Side-chain swaps in a minibinder against ribonuclease VapC

The target was ribonuclease VapC from unclassified Candidatus Kentron.

Target sequence: MMLLDTHIWIRWLSGKSLPRTILSLVETTDPLAISAISCWELVLLSKRNRIKLPLPADEWIERGTMAVGIQCLPLDERILVLAASLSEHHRDPADRMIIATAIAYDAELISFDAIFSDYATSSGLKLIA

Starting minibinder: DDDDDLDEKKEEVKKLLKIFLKLVKKIKDDEEKKLFKKIAKVFGDIFIAFIDSDEDEENKNQAFNLLYRMLRRLIRRASKDFAEEFLKDLKKAQ

This is the structural model for those sequences.
């Protein structure tokens, strides 16, 4: 299973540029997923005018998940406890939820953010940059 | 060196939409067929909205990238044999 971070998922869904290797992985990987927290981040970015959506947020999320066979993985108690227990390399709660989701599902996280590499060492996060 | 990429992407998206519609016609399960018809209509409407629009070239490129990525993923997940036929069509375009 591969998990997309929020930035890669939003860029893919927006048609913005991505590295060729990441485009190939997103095209061919099954199962492919996002964390439910990425949906929350999309809505917040839209509400704060940090991104412009061509459709209402719930319709846009459906296109970026169900319509293209990308699973939306729920947050459960185990993931929330794990996210809260992570080392303090990174403070962003949403990113900690994504890291915890990847660890809980034994998924490879696809991300541009080098900060996540600290969790590969400390918590066994599988990272694809 | 990428100036013909937009017109090439437009034609590729049009081919992908045709392939996807052929796939949808072959679906035997009524509920699955209904879902995929709805998806095909949505993607077709996005394509039509941008082909005749006054949007700048970057916005058109992003819209066609979106459709290209989504259609390729859907076609590959739906059928191995259909994906092989799709790859033949891309080779002809080269």
């Amino acid at each position: 299973m591969m998990l997309l971070d929020t930035h890669i998922w939003i860029r893919w869904l927006s048609g913005k540029s991505l590295p060729r290797t990441i485009l190939s992985l997103v095209e061919t990987t099954d199962p492919l997923a996002i964390s439910a927290i990425s949906c929350w981040e999309l809505v917040l970015l839209s509400k704060r005018n940090r991104i412009k959506l061509p459709l209402p947020a719930d319709e846009w999320i459906e296109r970026g998940t169900m319509a293209v066979g990308i699973q939306c993985l729920p947050l459960d108690e185990r993931i929330l406890v794990l996210a809260a227990s992570l080392s303090e390399h990174h403070r962003d709660p949403a990113d900690r939820m994504i890291i915890a989701t990847a660890i809980a599902y034994d998924a490879e996280l696809i991300s541009f953010d080098a900060i996540f590499s600290d969790y590969a060492t400390s918590s066994g996060l599988k990272l694809i940059a | 060196d990428d100036d013909d990429d937009l017109d090439e992407k437009k034609e590729e998206v049009k081919k992908l939409l045709k392939i996807f519609l052929k796939l949808v016609k072959k679906i035997k399960d009524d509920e699955e067929k209904k879902l995929f018809k709805k998806i095909a209509k949505v993607f077709g409407d996005i394509f039509i909205a941008f082909i005749d629009s006054d949007e700048d070239e970057e916005n058109k490129n992003q819209a066609f990238n979106l459709l290209y990525r989504m259609l390729r993923r859907l076609i590959r997940r739906a059928s191995k044999d259909f994906a092989e036929e799709f790859l033949k069509d891309l080779k002809k375009a080269q």

All structures and binding outcomes described here came from computation, and none was measured.

The first variant, R69Y in the binder's third helix, had far lower predicted affinity than the starting design. The arginine had hydrogen-bonded to the backbone of target R11, W12 and K16 and rested against W12, G15 and L23. With tyrosine, the binder could not be placed reliably on the target. A rigid aromatic ring may have been too bulky so close to the target's main chain. The starting design remained the incumbent, the design on which the next swap was made.

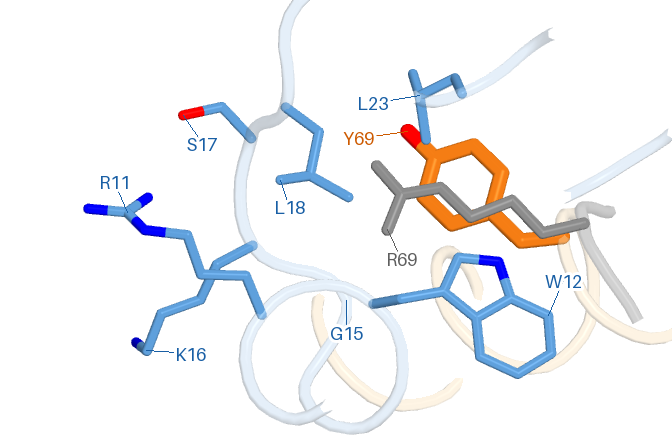
R69Y near target R11, W12, G15, K16 and L23, with the old side chain gray, the new one orange and target residues blue. Only one of the repeated predictions is pictured each time, with dashes for its possible hydrogen bonds; the text goes by what most predictions agree on, which may be fewer bonds.

The double swap R73Y/R77L, farther along the same helix, was predicted to be damaging and was dropped. Binder R73 had hydrogen-bonded to the backbone of target V26, T29, V68 and G69, while binder R77 formed a salt bridge with target D30. In the variant the binder sat differently: the tyrosine merely leaned on target A67, V68 and G69, and the leucine found no lasting partner. The lost polar bonds were a likely cause, though the two swaps could not be judged separately.

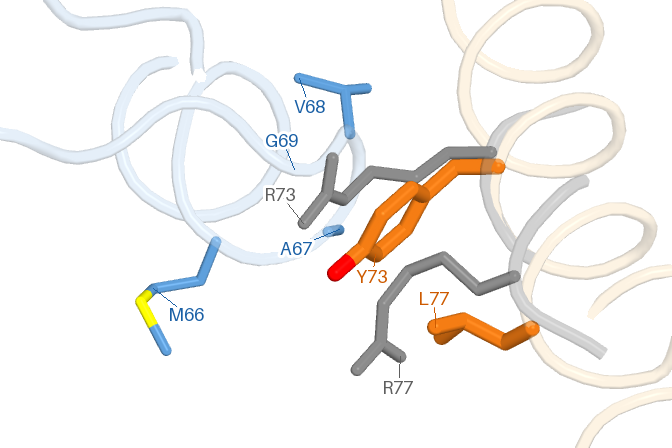
R73Y/R77L beside target M66, A67, V68 and G69, with the old binder laid onto the new pose.

Predicted affinity was higher with L66F/M70L, also in the third helix, and this variant became the incumbent. Phenylalanine kept the old leucine's contacts with target L13 and W60 and added L55 and R63. At binder position 70, leucine kept the methionine's contacts with target W12 and V68 and added L13, R63 and G64. Nearby, binder Q62 left target G15 and gained K52 and P54. Fuller coverage of a largely hydrophobic patch probably explained the gain, which belonged to the pair jointly.

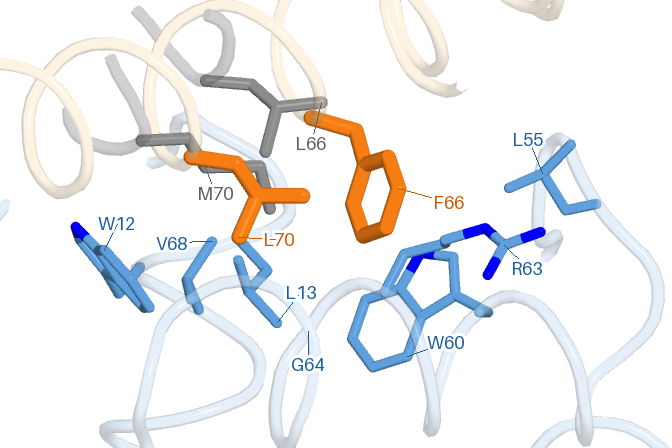
L66F/M70L among target W12, L13, L55, W60, R63, G64 and V68.

N65D left predicted affinity about the same, and the incumbent stood. This third-helix asparagine had touched target G15 and hydrogen-bonded to the backbone of S14. Aspartate, which lacks the amide's donor group, kept only the G15 contact, and binder R77 also lost a bond to the backbone of target V68. These bonds apparently contributed little on balance.

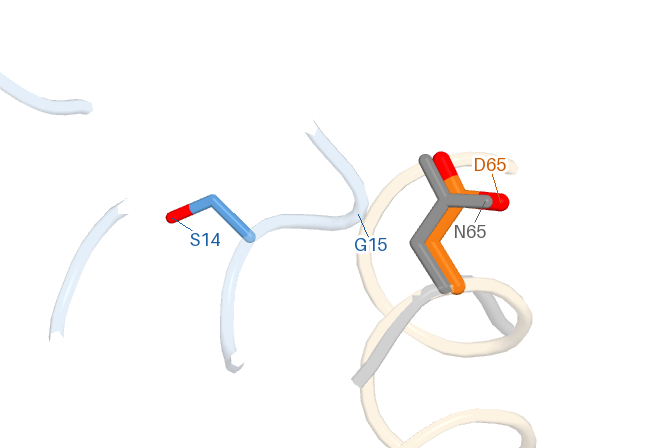
N65D next to target S14 and G15.

R69A was predicted to be strongly advantageous and was carried forward. In the incumbent, the arginine had hydrogen-bonded to the backbone of target W12, G15 and K16. Alanine gave up those bonds and set its methyl group against target W12 and L13. Taken with the tyrosine result, this suggested a tight site suited to a small nonpolar residue. The arginine's bonds may not have repaid the cost of stripping water from a long, charged side chain and holding it still.

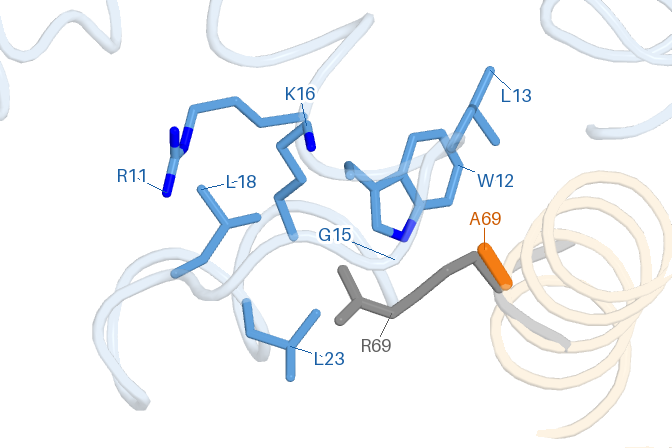
R69A with target R11, W12, L13, G15 and K16.

I46K, in the binder's second helix, gave much lower predicted affinity and was discarded. Isoleucine had lain against target L55. Lysine formed a salt bridge with target E59, but it also brought its positive charge close to target R63, and binder V42 lost contact with that arginine. The new ion pair seemingly could not offset the repulsion and the missing hydrophobic contact.

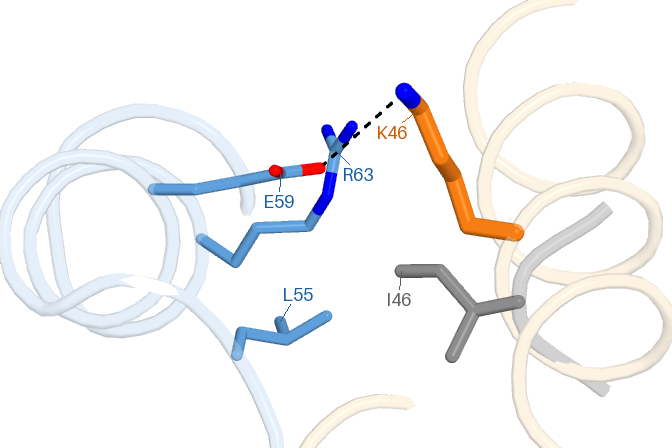
I46K near target L55, E59 and R63.

The pair F43L/R76N, spanning the second and third helices, was predicted to be tolerated, with no gain to displace the incumbent. Binder F43 had touched target R63 and V68, whereas the smaller leucine made no consistent contact. Asparagine at binder position 76 stayed against target T28 but lost the arginine's salt bridge with E27. Neither original side chain appeared essential, unless the two swaps had offsetting effects.

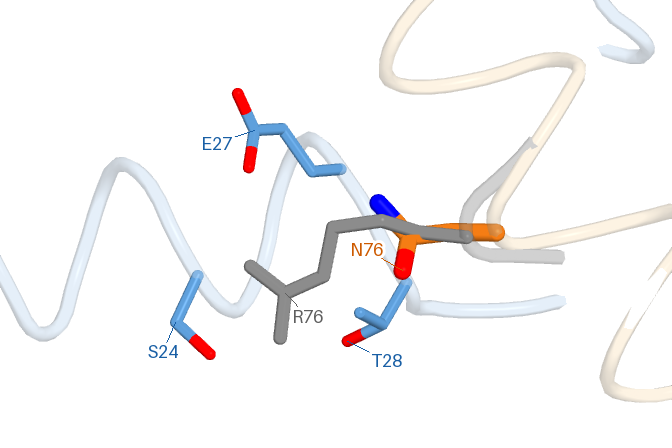
R76N beside target S24, E27 and T28.

With V42E, in the second helix, predicted affinity was higher, and the variant became the new incumbent. Valine had rested against target R63, while glutamate only grazed it. A negative charge near that arginine might have been favorable at a distance, but no salt bridge appeared, and the contacts did not explain the improvement.

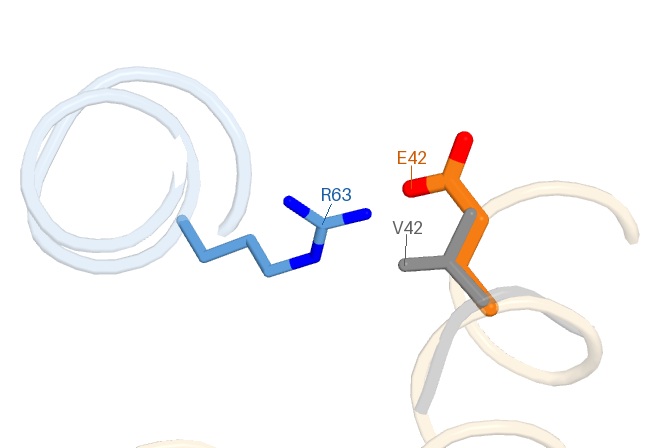
V42E and target R63.

The third-helix swap A63Q was predicted to be damaging and was not kept. Both alanine and glutamine touched target P54, but their surroundings differed. Binder Q62 no longer nestled against target K52 and P54, while binder F50 and F66 gained contacts with target L55 and P54, respectively. The longer side chain may have crowded its neighbor away from this target loop.

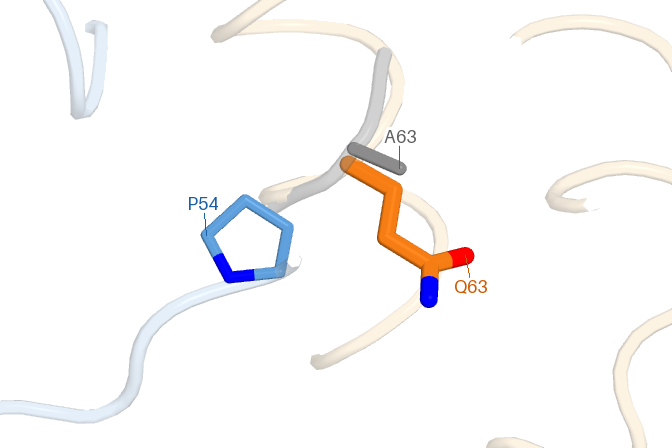
A63Q against target P54.

L21K, in the first helix, made essentially no difference to predicted affinity, so the incumbent was retained. Neither leucine nor lysine engaged the target steadily, which probably accounted for the indifference. Elsewhere, target K52 gained a salt bridge with binder D56 and lost its packing against binder Q62.

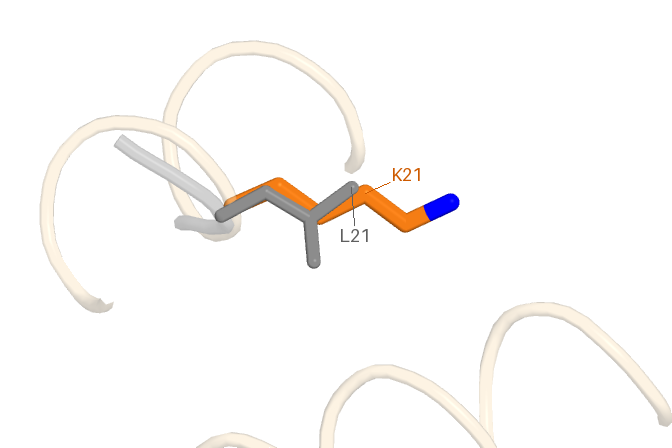
L21K, with no target residue close enough to be drawn.

Predicted affinity fell sharply with L74K, and the swap was rejected. This third-helix leucine had covered target V68, whereas lysine only brushed A67. The disturbance spread to the second helix, where binder I39 lost target A67 and binder F43 lost both R63 and A67. The target's alanine and valine side chains could offer a charged amine no compensation for lost water, a plausible reason for the two surfaces to part.

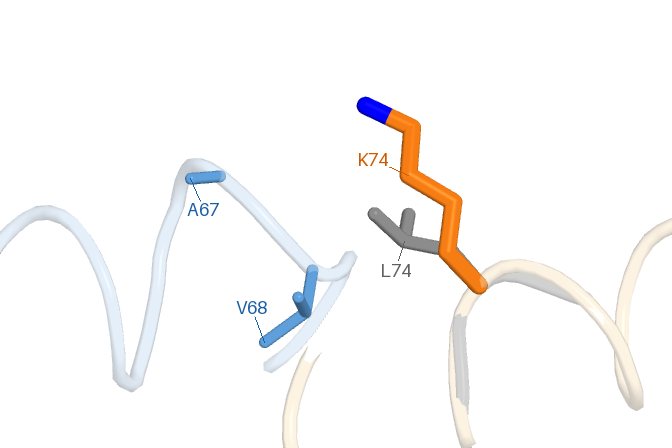
L74K beside target A67 and V68.

F66I was predicted to be severely damaging, and the incumbent kept its phenylalanine. The ring had spanned target L13, L55, W60 and R63. Isoleucine held on to L13 and W60 and picked up P54, but reached neither L55 nor R63. Although binder F43 and L70 gained contacts, binder A69 lost target L13 and binder N59 lost its hydrogen bond to target K52. Hydrophobicity alone seemed insufficient here, and the breadth of a flat ring probably mattered.

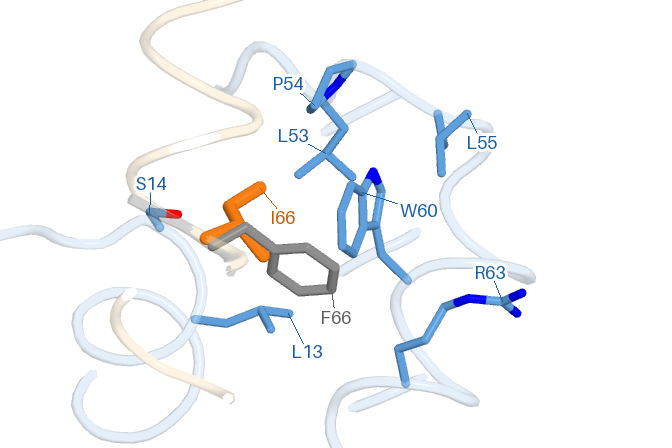
F66I among target L13, P54, L55, W60 and R63.

The variant E58Q/F66E, with both swaps in the third helix, had far lower predicted affinity and was set aside. Binder E58 had had no regular partner on the target, while F66 had occupied the patch formed by target L13, L55, W60 and R63. No dependable arrangement of the new complex emerged. A carboxylate on that mostly nonpolar surface was the likelier cause, although neither swap was tested alone.

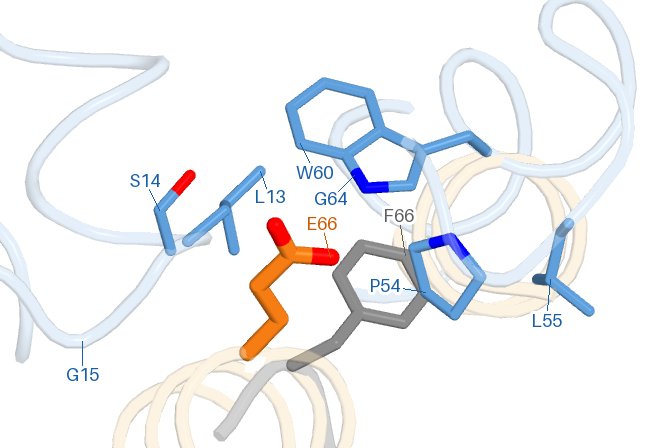
F66E near target L13, P54, L55 and W60, with the variant laid onto the earlier design's pose.

R73M lowered predicted affinity greatly and was not adopted. The arginine had lain among target W12, E27, L32, V68 and I70, hydrogen-bonding to the backbone of V26, T29, V68 and G69. Methionine retained only the contacts with W12 and V68, and binder I39 and F43 came away from target A67. A guanidinium group can donate hydrogen bonds to several backbone carbonyls at once. Neither methionine nor the earlier tyrosine could do so, which suggested that this arginine served as an anchor.

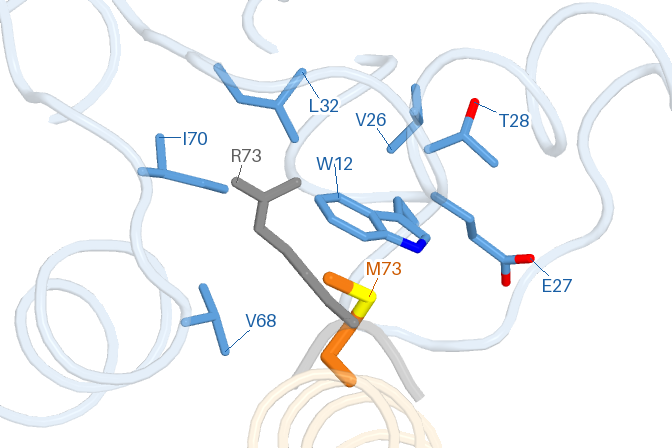
R73M among target W12, V26, E27, L32, V68 and I70.

For L70Y, predicted affinity was much lower than the incumbent's, and leucine stayed. Tyrosine preserved the leucine's contacts with target L13, R63 and V68 and added W60 and G64. Around it, however, binder F43 lost target A67, binder Q62 lost target P54, and the bond between binder N59 and target K52 disappeared. The larger ring may have wedged the surfaces apart or buried its hydroxyl unfavorably, so that touching more residues did not mean fitting better.

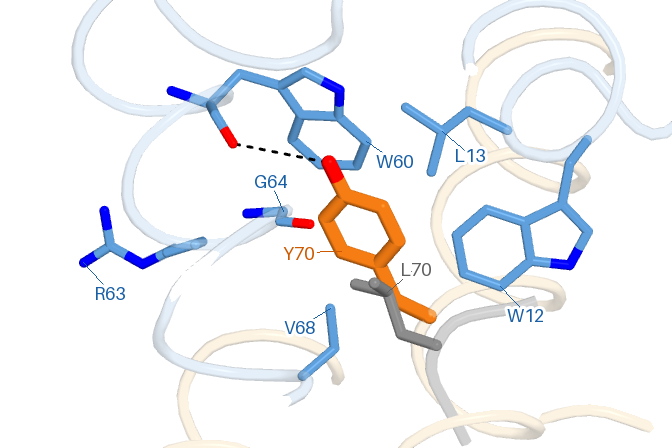
L70Y among target W12, L13, W60, R63, G64 and V68.

F43W, in the second helix, was predicted to be damaging and went no further. Phenylalanine had lain against target R63 and A67. Tryptophan touched V68 instead, and binder I39 lost its contact with target A67. Since leucine had been tolerated here as part of a pair, the position seemed to accept a smaller side chain more readily than a larger one.

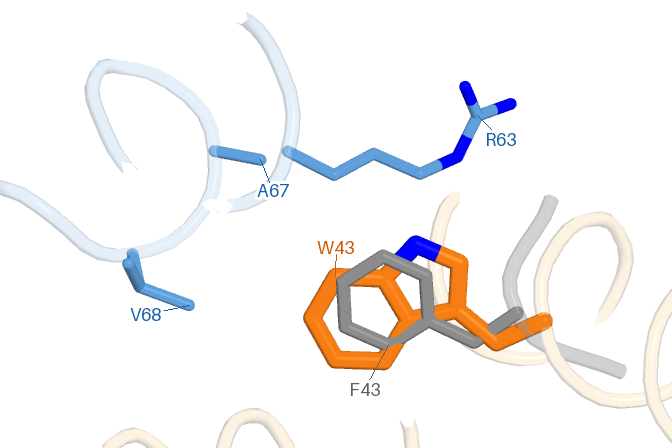
F43W next to target R63, A67 and V68.

E31K/Q62I was predicted to be tolerated, leaving the incumbent in place. Binder position 31, in the second helix, had no steady contact with the target, whichever charge it carried. In the third helix, isoleucine lay against target K52 and P54 as glutamine had, but without the hydrogen bond to the K52 backbone. Binder F66 gained target P54, and binder E42 came near the like-charged target E62. Any gains and losses appeared to balance.

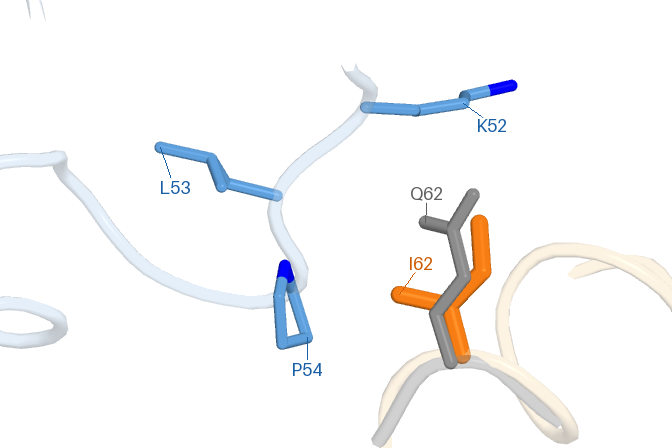
Q62I beside target K52, L53 and P54.

Predicted affinity was far lower with A69D, and the incumbent kept its third-helix alanine. The methyl group had fitted against target W12 and L13, whereas aspartate touched only W12. Binder N65 also lost its hydrogen bond to the backbone of target S14, and binder I39 parted from target A67. Burying a carboxylate beside nonpolar side chains and backbone carbonyls was probably costly. Together with the arginine and tyrosine results, this suggested that the site needed a residue both small and uncharged.

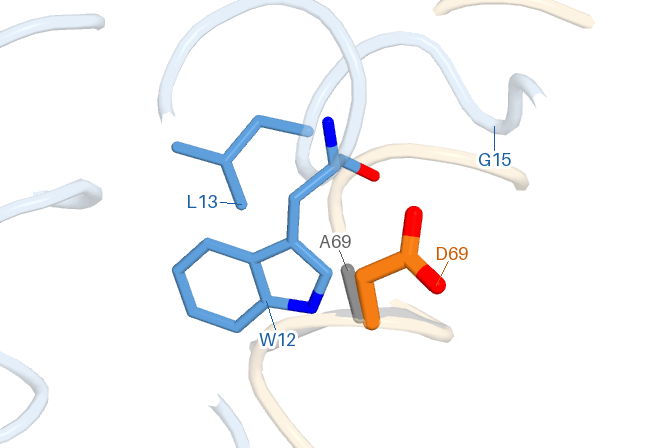
A69D next to target W12, L13 and G15.

The combination Q62I/R76Q had lower predicted affinity and was not retained. Isoleucine again gave up the backbone bond to target K52, this time also touching W60. Binder R76 had formed a hydrogen bond with target S24 and a salt bridge with E27, while glutamine hydrogen-bonded to E27 and stayed against T28. Binder I39, F66 and A69 also lost target A67, L55 and L13, respectively. Because Q62I and a different replacement of R76 had each been tolerated in other pairs, the decline could not be assigned to either swap alone.

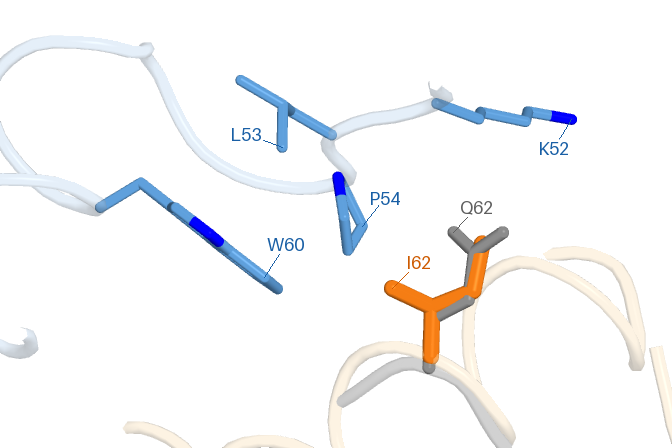
Q62I with target K52, L53, P54 and W60.

The best design overall carried V42E/L66F/R69A/M70L. Its predicted affinity was far higher than that of the starting design, and its interface was modelled with confidence.

Final minibinder: DDDDDLDEKKEEVKKLLKIFLKLVKKIKDDEEKKLFKKIAKEFGDIFIAFIDSDEDEENKNQAFNFLYALLRRLIRRASKDFAEEFLKDLKKAQ

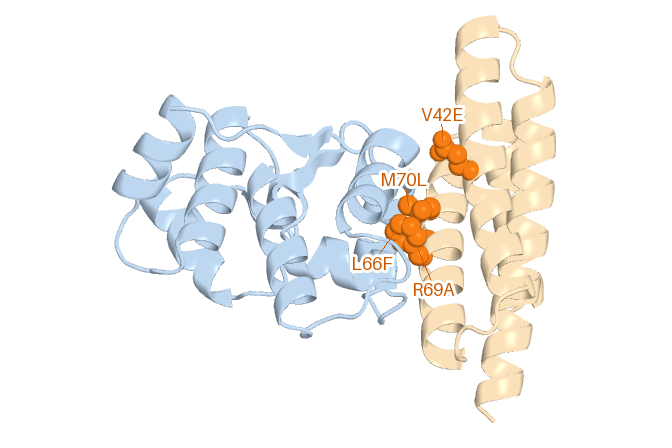
The whole final complex, with the target pale blue, the binder pale orange and the side chains that differ from the start as orange spheres.

The predictions favored a binder whose third helix laid closely fitted nonpolar side chains over target W12, L13, L55, W60 and V68. On the binder, this meant a phenylalanine ring at position 66, a small alanine at 69, and leucines at 70 and 74. Beside that core, they favored arginine at binder position 73, bonded to the backbone of target V26, T29, V68 and G69. The second helix gave support through a nonpolar I46 and a side chain no larger than phenylalanine at 43, and glutamate was preferred to valine at 42 for reasons the contacts left open.

The polar contacts of binder positions 62, 65 and 76 appeared more negotiable, although changing 62 and 76 together lowered predicted affinity. The changes to avoid, according to the predictions, were charge at binder positions 46, 69, 74 and probably 66, extra bulk at 43, 63, 69 and 70, and loss of either the ring at 66 or the arginine at 73.